# Molecular recognition between a minibinder and a DUF1330 protein

The target was a DUF1330 domain-containing protein from Bacteroidota, or possibly one domain of it.

Target sequence: MDDYIINVGKIEEWQMIKDIPSLDELFQRAKRVLVGGGTVALVREQRDGTSYRFEEFTNLDDFETYKRNVYKYLVE

Starting minibinder, 73 residues: SYSTKEKLLIMYEVEDRLLKRFGKKFNKLSKKEAERAADEELEKMGIVLDESPEEARNFFKVFPGLFFLPANQ

Folding the sequences together gives this model.
């Protein structure tokens, strides 16, 4: 079972420049992992290159709540 | 007041200052210790965010993992 890792700093970069195609592609890939029974993990990368994993999703409903919050920022 | 993008950039700077101050111990701070330290860094920067608790909670739902706050908090 392979975890799909999302670096939230990258999401934030795409939110700031409104790069919707990149967000769409990432969330579509994450959905495929969850549907296939995998895990999607959120990490944040610090300046020294280390990462910490602070959230995991194993079902689509919880992940869709996160996705909705990400896209809500873009609408405003 | 600050826009959402400006607040995010400020939080990145605060987190960077905390990482420099605490080093590897940064990830072991309690929530209250991290909040207190973040307030100290904001004061040194001369920044007043003037947010309600609700505004702060909503901010961290959109930008999770800052100071170890999960997405669904």

The site on the target combined nonpolar and aromatic side chains (M16, Y52, F54, Y66, Y73) with polar and charged ones (E12, R44, Q46, R47). The binder met it mainly through its first helix and the loop after its fourth.

No affinity was measured, and all structures and binding outcomes here are computed predictions. Each candidate was made from the best design so far, called the reference, and its replacements were kept only if it improved on that design.

## 1. F63->N and P64->A

In the binder's loop, F63 lay against target E12 and Y73, while P64 rested on target F54 and Y66 and made a backbone hydrogen bond to target R44. Replacing both was predicted to weaken binding greatly. No reliable complex emerged, probably because asparagine and alanine offered less nonpolar surface and left the loop more flexible.

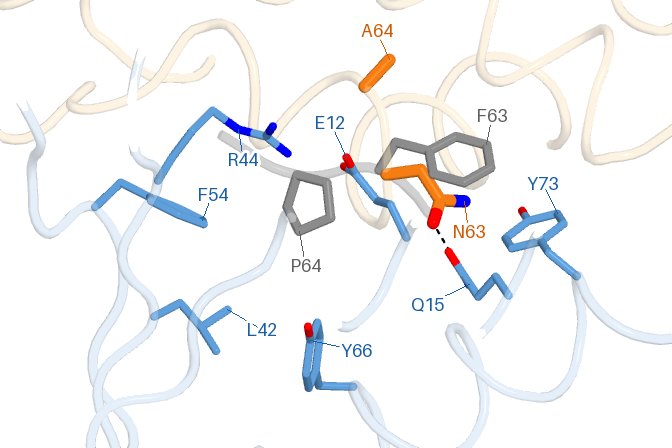
F63->N and P64->A near target E12, R44, F54, Y66 and Y73, with old side chains gray, new ones orange and target residues blue. These views use one predicted model apiece and draw its polar contacts as dashes; some don't hold up in repeat predictions, and the text doesn't count them.

## 2. L8->R and F68->M

L8, on the binder's first helix, touched target E12 and M16, and loop residue F68 leaned on target Y52. The candidate was predicted to bind far worse, with no dependable placement. A charge beside M16 may have cost more than attraction to E12 could repay, although the lost ring at 68 could also have mattered.

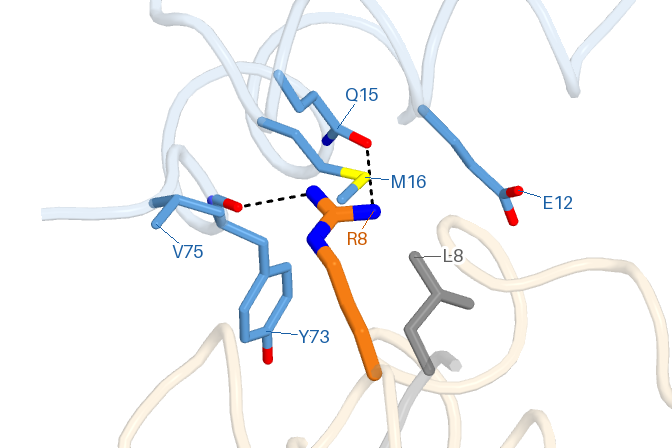
L8->R beside target E12, Q15, M16 and Y73.

## 3. L8->Y and D16->K

Both replacements fell on the first helix, where L8 met target E12 and M16 and D16 formed a salt bridge with target R47. Together they were computed to be highly unfavorable. The new contacts were uncertain, but lysine would be expected to repel R47, and tyrosine may have been too bulky.

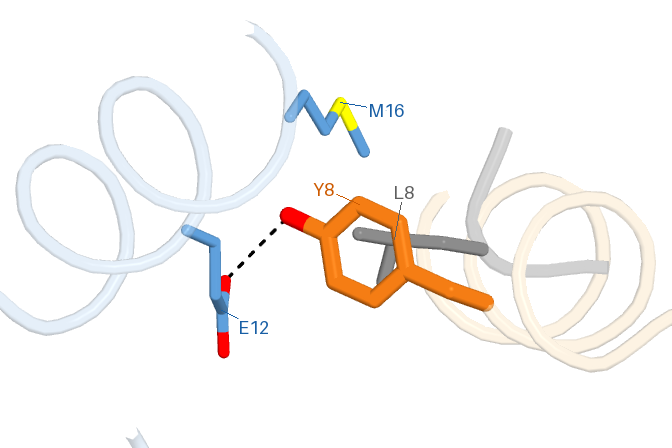
L8->Y with target E12 and M16.

## 4. Y12->N and F67->Y

Binder Y12 reached from the first helix to hydrogen-bond with target E12, whereas F67 in the loop only grazed target Y52. By the model, this candidate was much less likely to bind, and its position was unresolved. Asparagine can donate a hydrogen bond, but it was probably too short to make this one.

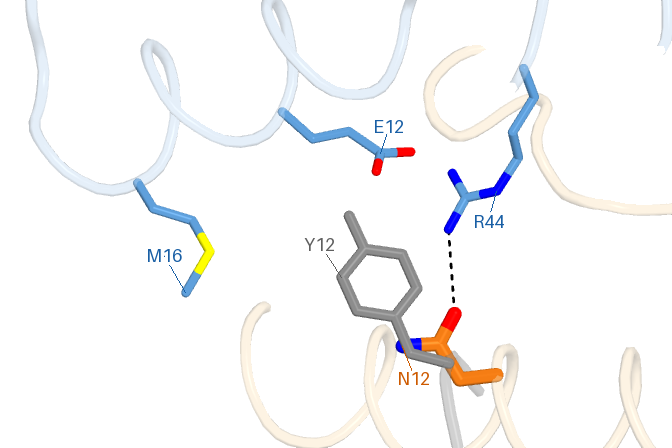
Y12->N near target E12, M16 and R44.

## 5. L66->M and F68->D

The binder's loop laid L66 against target R44 and F68 against target Y52. Their replacement was predicted to be very harmful, leaving no trustworthy pose. Aspartate was plausibly a poor partner for an aromatic face, though the effect of methionine could not be separated.

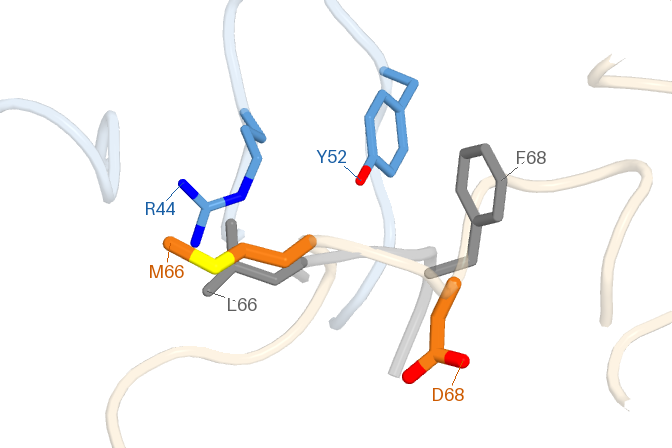
F68->D and L66->M with target R44 and Y52.

## 6. L19->I and P64->G

L19 in the first helix contacted target Q46, and loop residue P64 sat against target F54 and Y66, its backbone bonded to target R44. Binding was predicted to weaken sharply, and the complex was poorly defined. Proline restricts a backbone whereas glycine frees it, so the loop may have lost both shape and packing. Isoleucine also tends to suit helices less well than leucine.

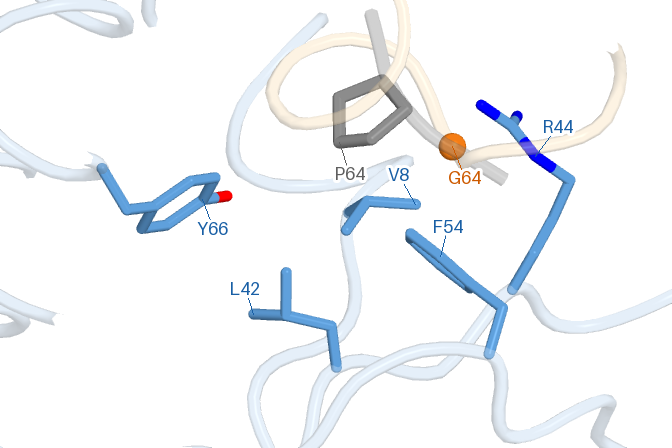
P64->G among target V8, R44, F54 and Y66.

## 7. L8->Y, F26->Q and A71->K

Binder L8 nestled against target E12 and M16. F26, in the second helix, merely brushed target Q46, as loop residue A71 did target E55. The combination was computed to be strongly unfavorable and gave no credible arrangement. Suspicion fell on the tyrosine, which displaced the only substantial contact of the three, but it was never tested alone.

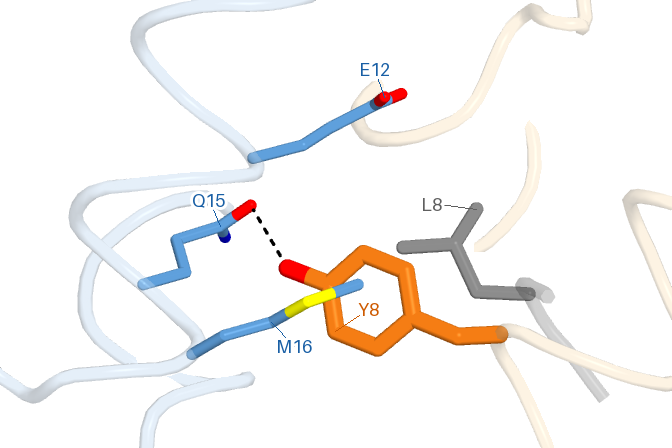
L8->Y beside target E12, Q15 and M16.

## 8. D16->P, F67->W and N72->R

Binder D16 paired with target R47, while loop residues F67 and N72 made marginal contact with target Y52 and E55, respectively. The model found this candidate far less likely to bind and could not place it reliably. Proline removed the negative charge and, lacking a backbone amide hydrogen, probably disturbed the first helix too.

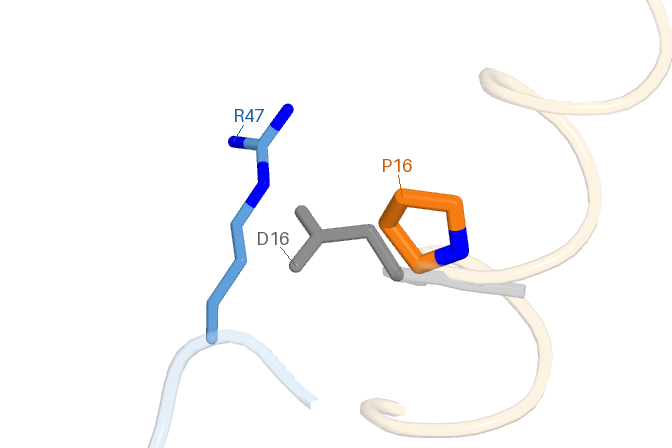
D16->P opposite target R47.

## 9. L8->K, Y12->W and F63->L

All three original binder residues contacted target E12, Y12 through a hydrogen bond. L8 also touched target M16, and F63 target Y73. The replacements were predicted to be severely harmful. No new contacts could be trusted, but losing the tyrosine hydroxyl while altering the nonpolar groups nearby may have undone the fit around E12.

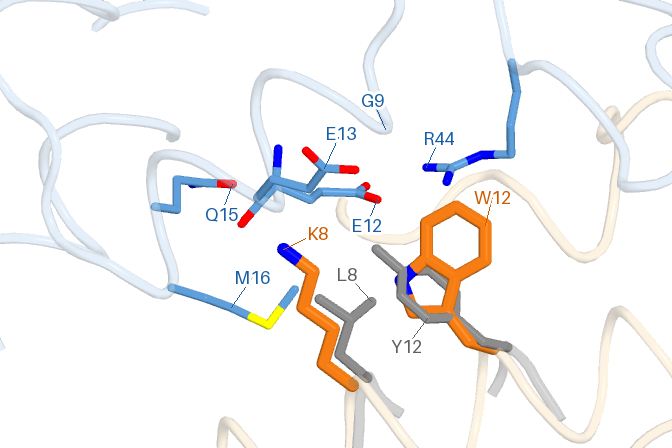
L8->K and Y12->W, laid onto the reference pose, near target E12, M16 and R44.

## 10. T4->W and L66->F

T4, early in the binder's first helix, touched target Y73, and L66 in the loop lay along target R44. This candidate was predicted to bind far better and became the reference, carrying both replacements forward.

W4 spanned target Q15, M16 and Y73, while F66 kept the contact with R44. Elsewhere, binder K5 gained a hydrogen bond to the backbone of target M16, binder L9 settled against that methionine, and binder F68 lost its packing with target Y52. The broad indole probably covered surface that threonine could not reach. An aromatic ring can also pair well with arginine, so neither replacement could take sole credit.

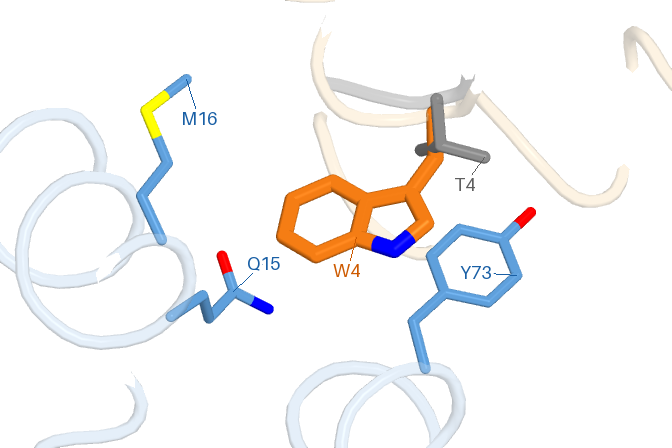
T4->W with target Q15, M16 and Y73.

## 11. Y12->N, F26->L and F59->N

In the new reference, binder Y12 both touched and hydrogen-bonded to target E12, F26 rested on target Q46, and F59 in the fourth helix skimmed target Y73. Replacing them was predicted to weaken binding greatly, with no settled pose. As in candidate 4, asparagine probably fell short of E12, and removing two phenylalanines may also have loosened the binder's fold.

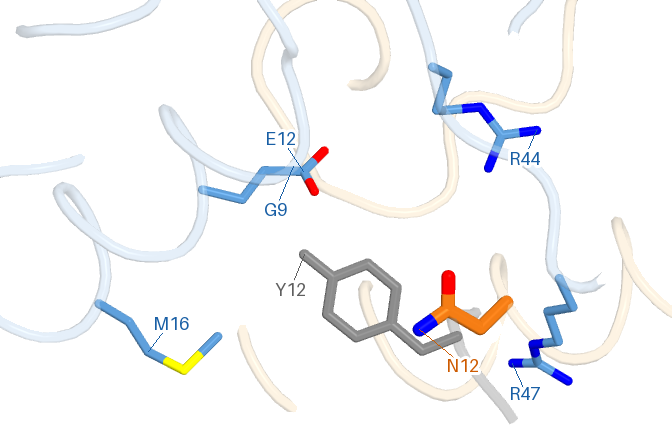
Y12->N near target E12, M16, R44 and R47.

## 12. D16->E, F66->V and A71->Q

Binder D16 held the salt bridge to target R47, F66 covered target R44, and A71 had no lasting target contact. The set was computed to be highly unfavorable. E16 preserved the salt bridge and Q71 stayed unengaged, but V66 scarcely reached R44. The short valine was thus the likeliest cause, although a cost from the longer glutamate could not be excluded.

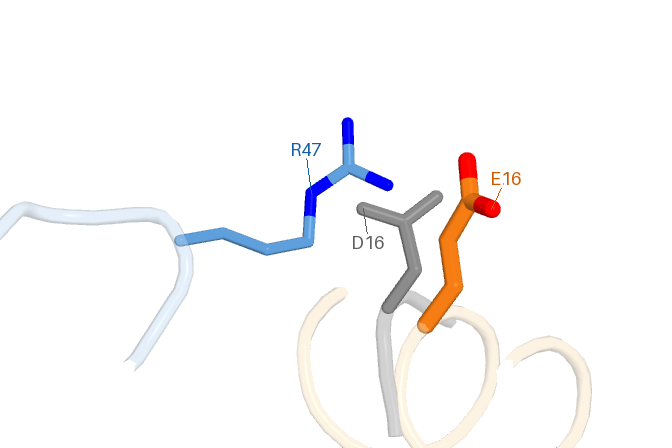
D16->E opposite target R47.

## 13. L19->E, K32->E and F67->P

Binder L19 lay against target Q46 and R47. Neither K32, in the third helix, nor F67, in the loop, touched the target consistently. The replacements were predicted to be helpful, and all three passed into a new reference.

E19 packed against target R47, formed a salt bridge with it and hydrogen-bonded to its backbone. P67 met target Y52, while E32 still made no steady contact. A second carboxylate at R47 and a stiffer loop at Y52 were both plausible contributors; the contacts suggested no role for E32.

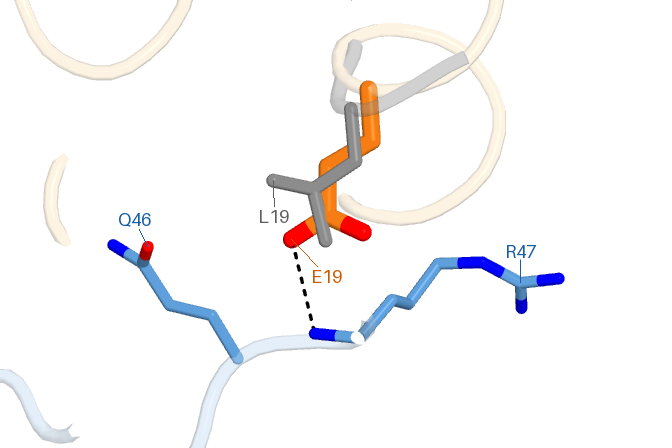
L19->E beside target Q46 and R47.

## 14. E15->I, D16->S and V62->T

On the first helix, E15 grazed target R44 and D16 paired with target R47. V62, in the fourth, fitted against target N69, K72 and Y73. This candidate was predicted to bind much worse, and its placement was uncertain. Serine could not supply the salt bridge, and threonine, though shaped like valine, may have buried a hydroxyl without a partner.

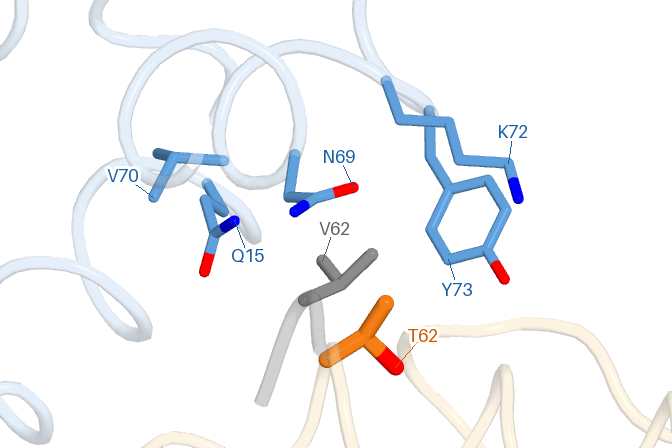
V62->T, laid onto the reference pose, near target N69, K72 and Y73.

## 15. Y12->K, E19->D and F63->I

Binder Y12 hydrogen-bonded to target E12, E19 engaged both side chain and backbone of target R47, and F63 lay among target E12, Q15 and Y73. By the model, the candidate was far less likely to bind, and no clear interface emerged. Suitable charges were apparently not enough: aspartate may have lacked reach, while lysine and isoleucine lacked the flat rings they replaced.

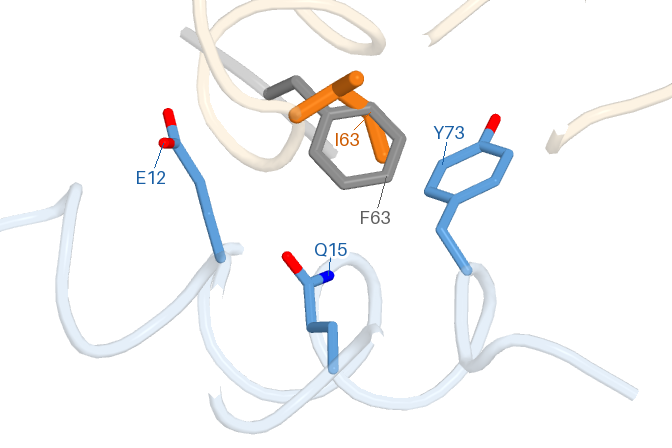
F63->I among target E12, Q15 and Y73.

## 16. D16->K, E19->Q and F63->I

D16 and E19 were the binder's acidic partners for target R47, and F63 contacted target E12, Q15 and Y73. Their replacement was predicted to be very harmful, without a dependable pose. Reversing one charge and neutralizing the other probably turned attraction to R47 into repulsion, perhaps compounded by the loss of the ring at 63.

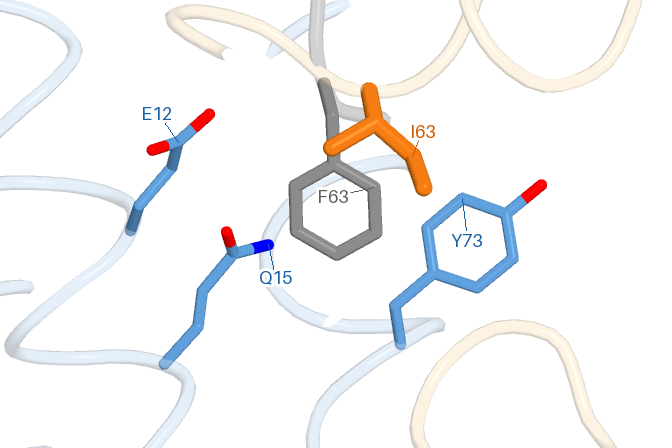
F63->I with target E12, Q15 and Y73.

## 17. W4->M, P64->F and G65->V

Binder W4 covered target Q15, M16 and Y73. P64 rested on target F54 and Y66, and both it and G65 made backbone hydrogen bonds to target R44. The changes were predicted to weaken binding severely, and the complex was unresolved. Methionine offered less surface than tryptophan, and bulkier loop residues may have prevented the backbone shape that met R44.

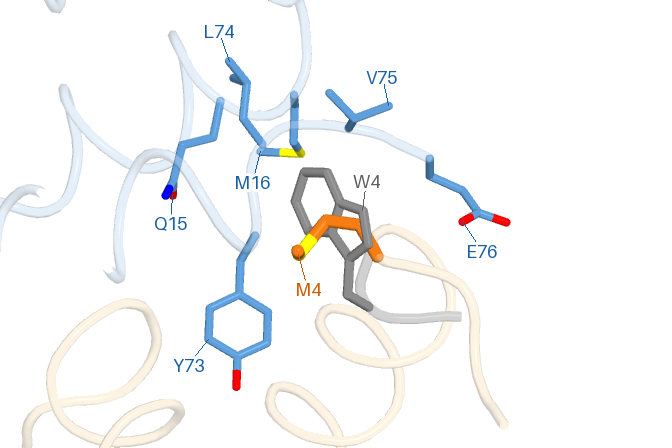
W4->M near target Q15, M16, Y73 and L74.

## The best design

Candidate 13 was the best overall, combining T4->W, L19->E, K32->E, L66->F and F67->P. It was predicted to bind far better than the starting design, and its interface was modelled with confidence.

Final sequence: SYSWKEKLLIMYEVEDRLEKRFGKKFNKLSKEEAERAADEELEKMGIVLDESPEEARNFFKVFPGFPFLPANQ

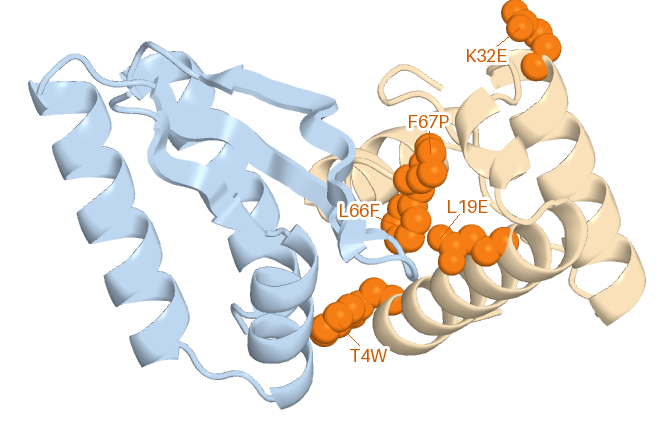
The whole final complex, with the target pale blue, the binder pale orange and side chains that differ from the start as orange spheres.

## What this target wants from a binder

Every candidate carried several replacements, so preferences at single positions remained inferences. On the binder's first helix, the predictions favored a large aromatic at 4 across target Q15, M16 and Y73, with leucines at 8 and 9 against M16 and lysine at 5 bonding to its backbone. They also favored tyrosine at 12 for target E12, and aspartate at 16 with glutamate at 19 for target R47.

In the fourth helix and following loop, they favored nonpolar valine at 62 and phenylalanine at 63 beside target Y73. Proline at 64 and glycine at 65 presented the backbone to target R44, with the proline against target F54 and Y66. Phenylalanine at 66 on R44 and proline at 67 on target Y52 completed the interface.

The predictions disfavored candidates with a positive charge or tyrosine at 8, any tested substitute for tyrosine at 12, loss of the acid at 16, or a shorter or neutral substitute for glutamate at 19. The same held for a hydroxyl at 62, loss of the ring at 63, disruption of the proline-glycine pair, or a short side chain at 66.